# Side-chain changes in a minibinder against an archaeal Roadblock/LAMTOR2 protein

The target, an archaeal Roadblock/LAMTOR2 domain-containing protein: MVLSKVSTVVRKVASKVLDLEQTGLNEQYKMIKEASRNSKFELEVEELSQLIKLLREKHAVDSIVVAYNNGSLLISSNGSDLKEAITGTAMLSYIRSEIPKSESVFIKKSKGWYMLYPFSKKVYIVHAASNLHNVELKAIADDLESFLKKHSD

The starting minibinder, 67 residues long: SEELLEEVIDFIAEFLGDIKDVTFSVKKKDDDDDDDGVITFKIDAGKAKDSIVKRAEKLLERQAKAQ

Predicted starting complex, target first:
Amino acid sequence: MVLSKVSTVVRKVASKVLDLEQTGLNEQYKMIKEASRNSKFELEVEELSQLIKLLREKHAVDSIVVAYNNGSLLISSNGSDLKEAITGTAMLSYIRSEIPKSESVFIKKSKGWYMLYPFSKKVYIVHAASNLHNVELKAIADDLESFLKKHSD
Amino acid sequence: SEELLEEVIDFIAEFLGDIKDVTFSVKKKDDDDDDDGVITFKIDAGKAKDSIVKRAEKLLERQAKAQ
Repeated sequence: MVLSKVSTVVRKVASKVLDLEQTGLNEQYKMIKEASRNSKFELEVEELSQLIKLLREKHAVDSIVVAYNNGSLLISSNGSDLKEAITGTAMLSYIRSEIPKSESVFIKKSKGWYMLYPFSKKVYIVHAASNLHNVELKAIADDLESFLKKHSD
Repeated sequence: SEELLEEVIDFIAEFLGDIKDVTFSVKKKDDDDDDDGVITFKIDAGKAKDSIVKRAEKLLERQAKAQ
């Protein structure tokens, strides 16, 4: 829903451009579109970015990555993480093909834990030194989903 | 991009070689117990790698098409 909000804004702006009959208006429109997009989008992304970093610290994990089911990145606590979003989504998809009723996946590695949590049509991907209980994974997801719901239509 | 796919393939290969244990929580529809059952499985790394790589490739292809 938050990403569909961005797509909707782009479509609305494109529709207004098609209603304009002058080339000069198209250039002014591009400037207005870029300025408007930067001011609103940066505020929402910054707040979400601050929240996910706070949750990383609160739950003492190394990273939290949120991906959509199509593997696209929504947000990462440690910066852009396209590799993690794709990989975690693909791994979860494979695991669920083997164990259809799985909810949370806990993978112990030589150093630390890798956890996958499907929730609200997203994949929550968590790296940590210690495993988390399923309740704690849900708590992370609930906090982020509350933010996303609050900023949706 | 092809660079992202290469990074993903390398990551998957390294990750699967580093797995010590995999456990799952399974949600029970009738029961709100906090102990929903935990299942431990061994993953066949060869089969898992091929399947996960194919799934990652498809995700990237779909994203490129939706652009």

The site combines a target helix, running roughly from Leu82 to Glu98, with a strand from Glu103 to Lys109. The binder lays two helices against this surface and pairs its own strand with the target's through backbone hydrogen bonds.

All structures and binding outcomes here are computer predictions, not measurements. Each variant is built on, and compared with, the best design so far, which I call the incumbent.

## L60M

Leu60, in the binder's second helix, touches the target's Ile86. Were the binder to take on L60M, the predicted result would be essentially unchanged binding. Methionine reaches the same isoleucine, so one medium-sized hydrophobic side chain seems able to stand in for another. Leu60 stays.

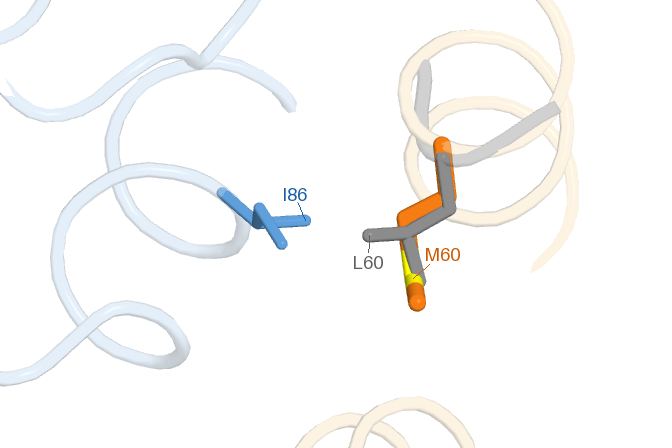
L60M beside the target's Ile86, with the old side chain gray, the new one orange and target residues blue. Each close-up shows one of several predicted models, with close polar atoms joined by dashes; only those that persist from model to model count as bonds in the text.

## R55N and L59W

Both positions lie in the second helix. Arg55 rests against the target's Ala90, Ser93 and Tyr94 and hydrogen-bonds to Ser93 and Ser97, while Leu59 touches the target's Asn70, Thr89 and Ala90. In the modelled complex, this pair sharply reduces affinity.

Asn55 keeps only Ala90, and Trp59 loses Thr89. Asparagine is probably too short to replace arginine's reach, but either change could be responsible. Neither is kept.

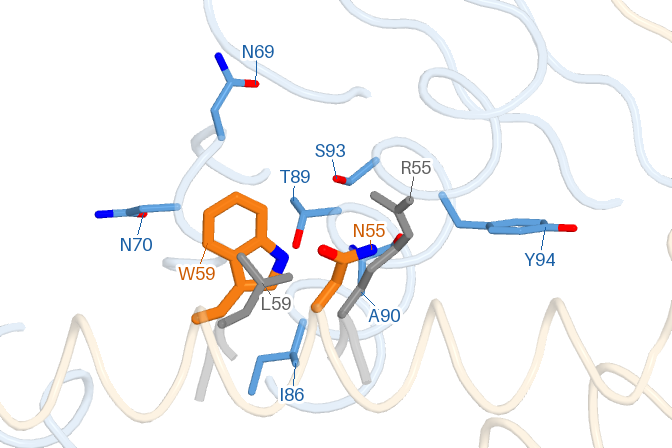
R55N and L59W near the target's Asn70, Thr89, Ala90, Ser93 and Tyr94.

## S51Y

Ser51, also in the second helix, sits against the target's Tyr94. The S51Y mutant is expected to bind less tightly than the incumbent. The ring adds contacts with the target's Ser93 and Ser97, but the binder's Arg55 loses its Tyr94 contact and its bond to Ser97. Tyrosine probably crowds the arginine, and the serine stays.

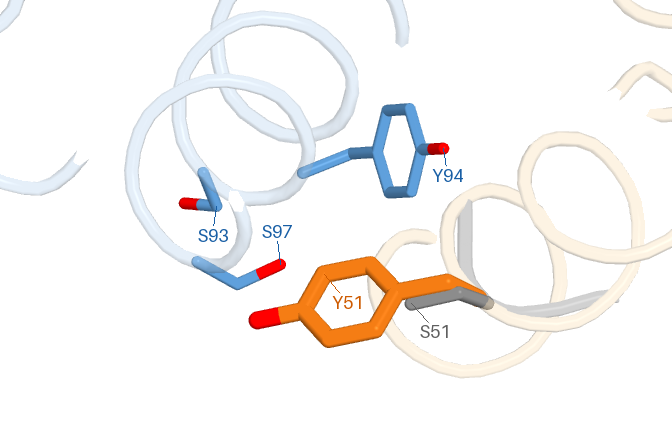
S51Y with the target's Ser93, Tyr94 and Ser97.

## E7T

Glu7, in the first helix, only grazes the target's Lys83. The predicted affinity with E7T roughly equals the incumbent's. Threonine settles against that lysine, but this peripheral contact apparently adds little, so the change is not adopted.

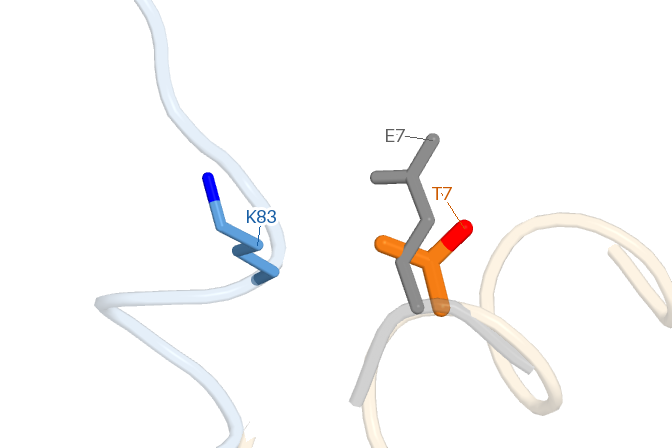
E7T next to the target's Lys83.

## R55I and L59W

Here the binder's Arg55, bonded to the target's Ser93 and Ser97, becomes isoleucine, and Leu59, over the target's Asn70, Thr89 and Ala90, again becomes tryptophan. Were the binder to take on both, the computed result would be weaker binding.

Ile55 preserves the contacts with Ala90, Ser93 and Tyr94 but cannot form side-chain hydrogen bonds, while Trp59 spreads onto the target's Gly71 and Ser93. The loss is milder than with Asn55, suggesting that nonpolar bulk does part of arginine's job. Tryptophan's own effect remains unresolved, and the pair is dropped.

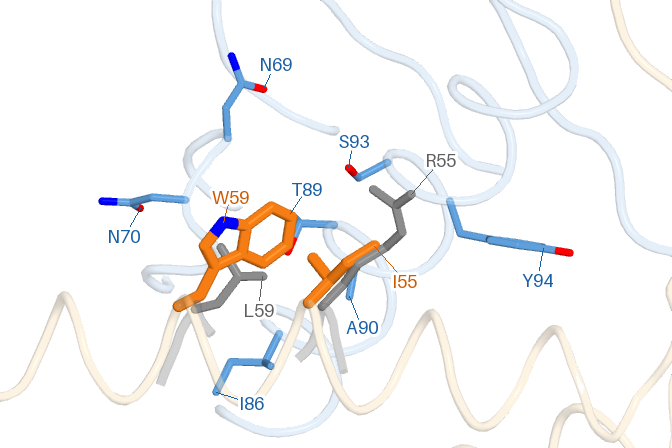
R55I and L59W near the target's Asn70, Thr89, Ala90, Ser93 and Tyr94.

## I52T

Ile52, in the second helix, nestles among the target's Ala90, Met91 and Tyr94. For the binder in complex with the target, I52T is predicted to cut affinity severely. No reliable binding arrangement emerges. A smaller, polar side chain plausibly leaves this hydrophobic patch poorly filled, and Ile52 stays.

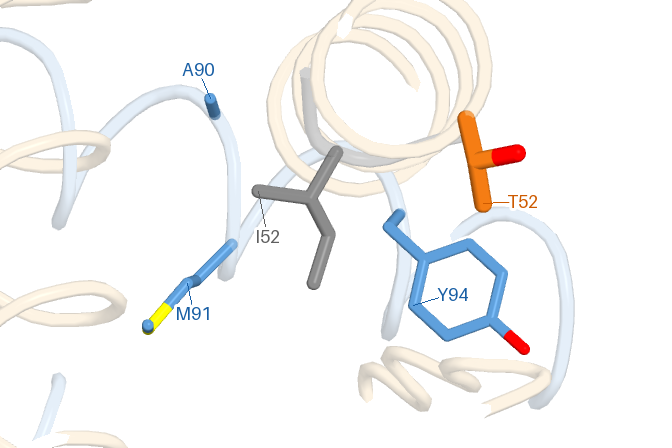
I52T laid onto the earlier design's pose, with the target's Ala90, Met91 and Tyr94.

## I19V and A48G

Ile19, in the loop before the binder's strand, touches the target's Ile107, and Ala48, in the second helix, touches the target's Tyr94. The double mutant is expected to bind far more weakly than the incumbent.

The complex cannot be placed with confidence. Both changes remove nonpolar carbon, and glycine can also destabilize a helix, but their effects cannot be separated. Both are discarded.

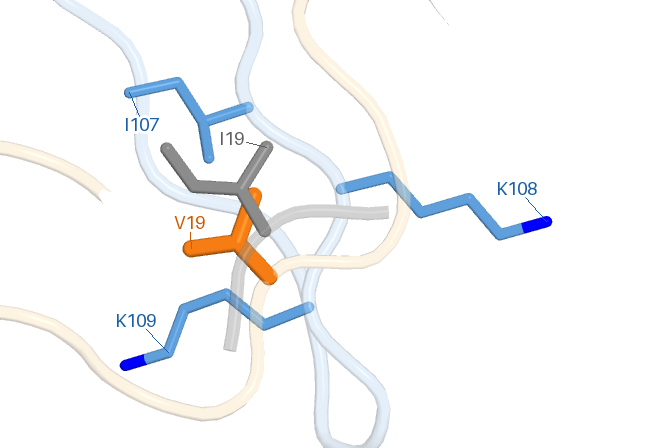
I19V near the target's Ile107, Lys108 and Lys109.

## T23Q and S25T

These are binder strand positions. Thr23 pairs through its backbone with the target's Phe106, and Ser25 with the target's Glu103 and Ser104. The predicted affinity conferred by the two changes exceeds the incumbent's.

The pairing survives, Gln23 reaches the target's Trp113, and Thr25 fits more closely against Ser104. The added contact may help, as may threonine's preference for strands, though neither change can be credited alone. This becomes the incumbent.

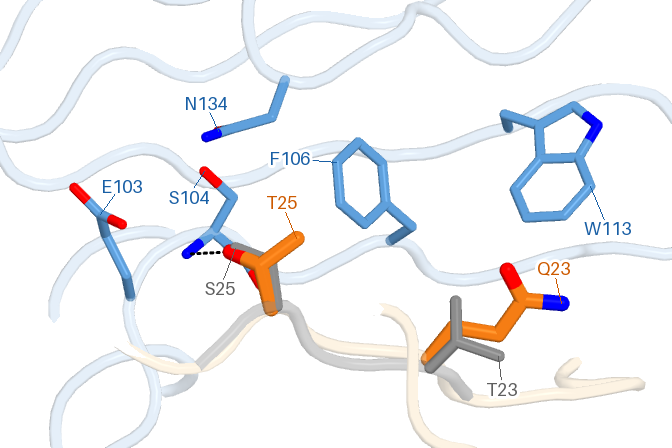
T23Q and S25T with the target's Glu103, Ser104, Phe106 and Trp113.

## I52V

The binder's Ile52, against the target's Ala90, Met91 and Tyr94, now becomes valine. Were the binder to take this on, the predicted result would be a large loss of binding. No dependable pose is found. Valine is nonpolar, so threonine's hydroxyl cannot be the whole problem here; size or shape seems to matter. Isoleucine remains.

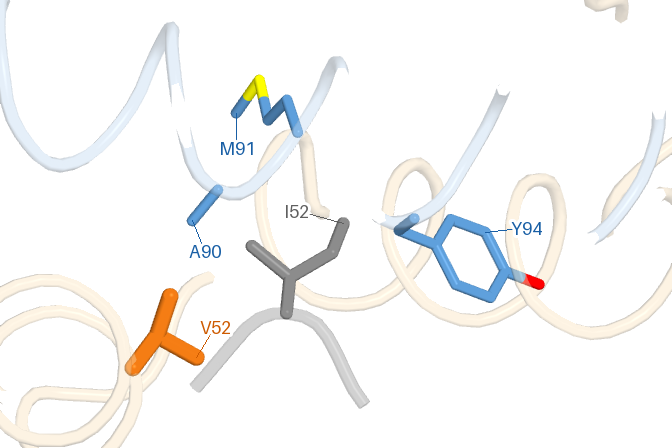
I52V laid onto the earlier design's pose, with the target's Ala90, Met91 and Tyr94.

## V38R

Val38 sits in a binder loop and makes no consistent contact with the target. In the modelled complex, V38R enhances affinity. Arginine lies against the target's Phe106 and hydrogen-bonds to Asn131 and the backbone of Leu132. Its length and polar tip likely let it extend the interface to a target loop beyond valine's reach. The incumbent now carries T23Q, S25T and V38R.

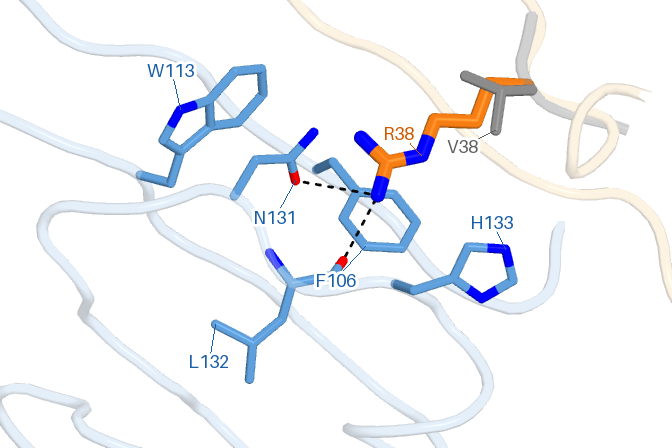
V38R with the target's Phe106, Trp113, Asn131, Leu132 and His133.

## I52V alongside Arg38

I52V is tried on this new incumbent, where Ile52 covers the target's Ala90, Met91 and Tyr94. The mutant is predicted to bind much less tightly.

Val52 has no stable target contact and the binder shifts. Its Phe11 moves onto the target's Met91 and Tyr94, while its Val8 leaves the target's Lys83 and Ile86. Ile52 appears to hold the binder in position, a job Arg38 cannot take over, so it stays.

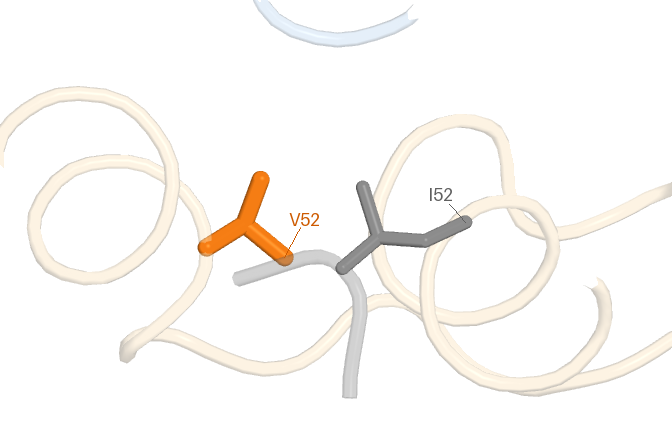
I52V with the old binder laid onto the new pose, and no target residue close enough to draw.

## Q63M

Gln63, late in the second helix, hydrogen-bonds to the backbone of the target's Asn70. The computed affinity with Q63M about matches the incumbent's. Methionine gives up that bond and touches the target's Gly71, Ser72 and Leu82, apparently an even trade. Glutamine is retained.

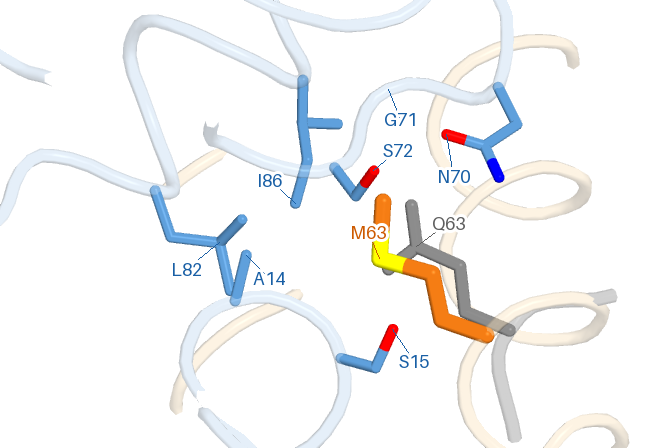
Q63M near the target's Asn70, Gly71, Ser72 and Leu82.

## R38S

The binder's Arg38 engages the target's Phe106, Asn131 and Leu132. Were it to become serine, the expected result would be a loss of binding. Ser38 makes no lasting target contact, which suggests that polarity without length is not enough. Arginine stays.

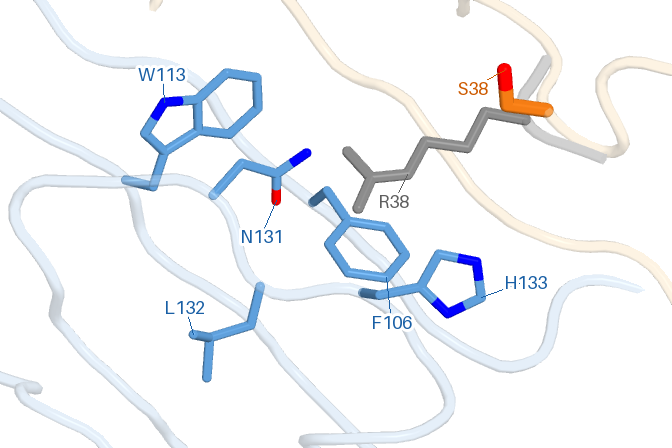
R38S with the target's Phe106, Asn131 and Leu132.

## K20E

Lys20 starts the binder's strand, pairing through its backbone with the target's Lys108 and touching Lys108, Lys109 and Ser110. For the modelled complex, K20E is roughly affinity-neutral.

Glutamate keeps the pairing and forms a salt bridge with Lys108, but loses Ser110. The binder's Asp18 also gains a salt bridge to Lys109 while losing a bond to the Ser110 backbone. These exchanges may cancel, and exposed salt bridges often contribute little. Lys20 remains.

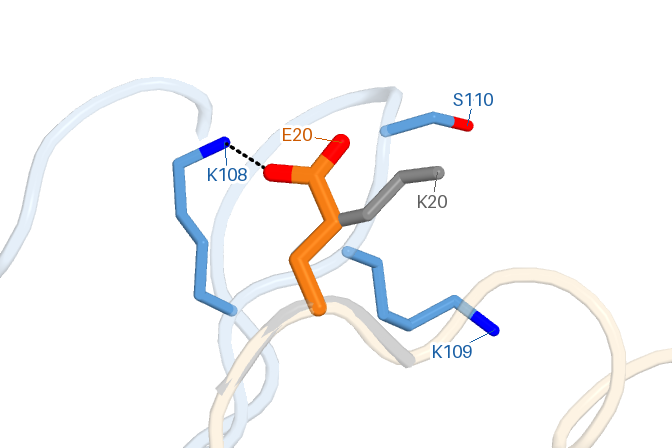
K20E beside the target's Lys108, Lys109 and Ser110.

## K27R and I52S

Lys27, just past the binder's strand, touches the target's Glu103, and Ile52 sits on the target's Ala90, Met91 and Tyr94. This mutant is expected to bind far less tightly than the incumbent.

Arg27 keeps Glu103 and adds a backbone bond to the target's Lys101, but Ser52 loses steady contact and the binder shifts. Given the single changes at 52, serine is the likelier culprit, although K27R is never tested alone. Neither is kept.

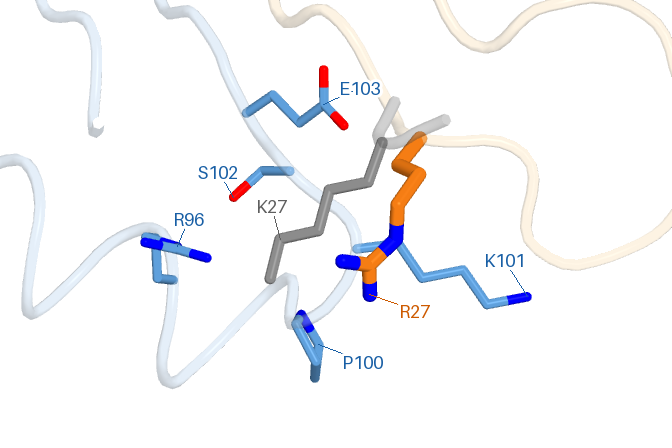
K27R near the target's Lys101, Ser102 and Glu103.

## R38F

Phenylalanine replaces the binder's Arg38, which touches the target's Phe106 and bonds to Asn131 and Leu132. The predicted affinity with R38F trails the incumbent's. The ring still meets Phe106, but the hydrogen bonds are gone. Together with valine and serine, this suggests the position needs both reach and hydrogen-bond donors. Arg38 is retained.

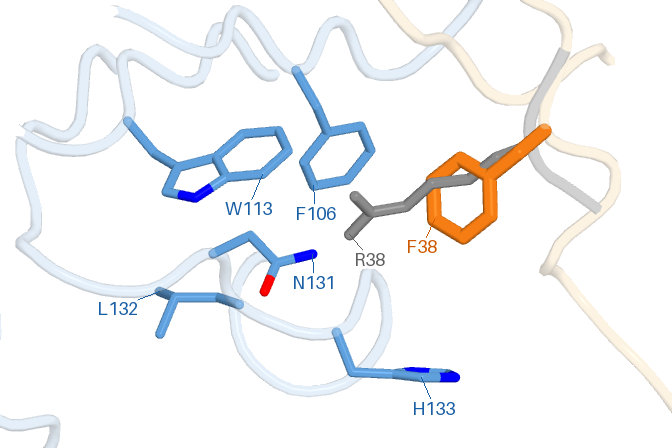
R38F with the target's Phe106, Asn131 and Leu132.

## K20L and I52V

The binder's Lys20 lies along the target's Lys108 to Ser110, and Ile52 against the target's Ala90, Met91 and Tyr94. Were the binder to take on both changes, predicted binding would fall steeply. No trustworthy pose results. I52V alone causes a similarly large drop, so this says little about Leu20. The incumbent stands.

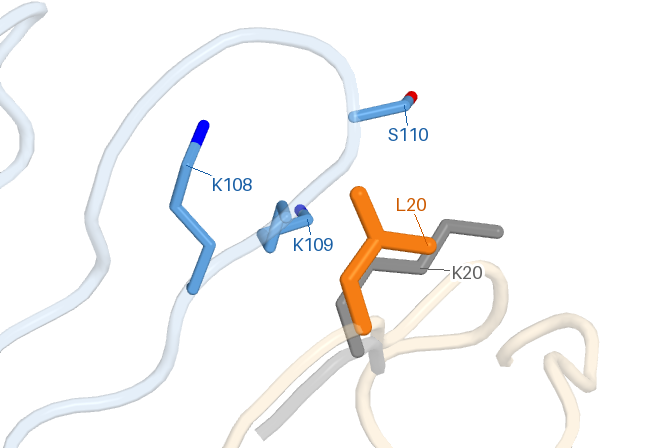
K20L near the target's Lys108, Lys109 and Ser110.

## F11Y and Q63Y

Phe11, in the first helix, touches the target's Thr87, while Gln63 bonds to the backbone of the target's Asn70. In the computed complex, the pair is about affinity-neutral.

Tyr11 adds the target's Lys83 and a hydrogen bond to Glu84. Tyr63 bonds instead to the backbone of the target's Gly71 and Ser72 and touches Leu82 and Ile86. The contacts do not explain why this brings no gain. Neither change is adopted.

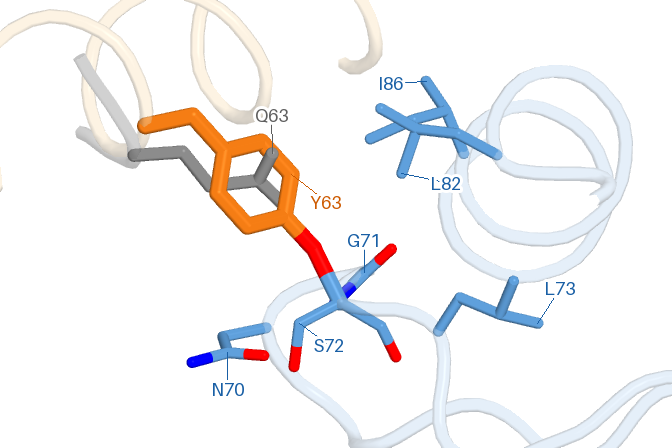
Q63Y with the target's Asn70, Gly71, Ser72, Leu82 and Ile86.

## Q23K

The binder's Gln23 pairs with the target's Phe106 and leans on Trp113. The Q23K mutant is expected to bind much as the incumbent does. Lysine keeps the backbone pairing but loses Trp113, suggesting that this side-chain contact is dispensable. Gln23 stays.

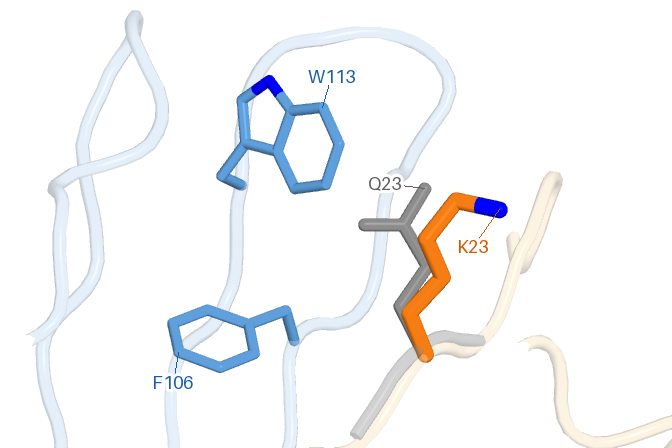
Q23K beside the target's Phe106 and Trp113.

## What this target wants

The best design carries T23Q, S25T and V38R. Its modelled interface is confident, and it is predicted to bind far better than the start.

Its sequence: SEELLEEVIDFIAEFLGDIKDVQFTVKKKDDDDDDDGRITFKIDAGKAKDSIVKRAEKLLERQAKAQ

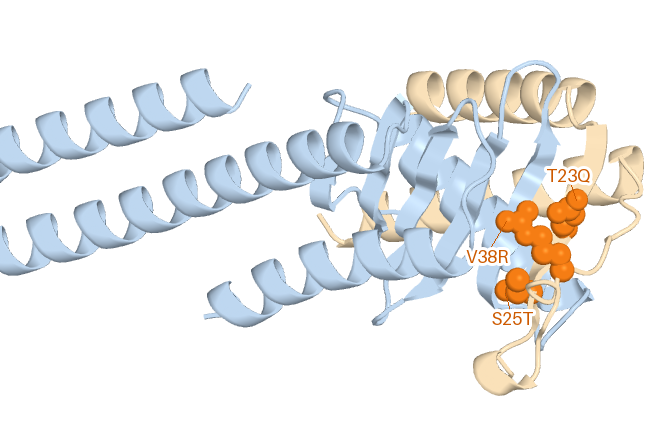
The final complex, with the target pale blue, the binder pale orange and the changed side chains as orange spheres.

The predictions favor isoleucine at binder position 52, filling the target's Ala90, Met91 and Tyr94 patch. Nearby, they favor a small residue at 51 and Arg55 reaching the target's Ser93 and Ser97. They also favor intact strand pairing, with Gln23 and Thr25 as a working combination, and a long hydrogen-bond donor, arginine, at 38 to engage the target's Asn131 and Leu132.

Binder positions 7, 20, 23, 60 and 63 each tolerate a substitution, and extra contacts at these edges bring no predicted gain by themselves. Avoid shrinking Ile52, crowding Arg55, or giving up Arg38's hydrogen bonds. The paired changes at 19 and 48, and at 55 and 59, are also disfavored, though the blame within each pair is unsettled.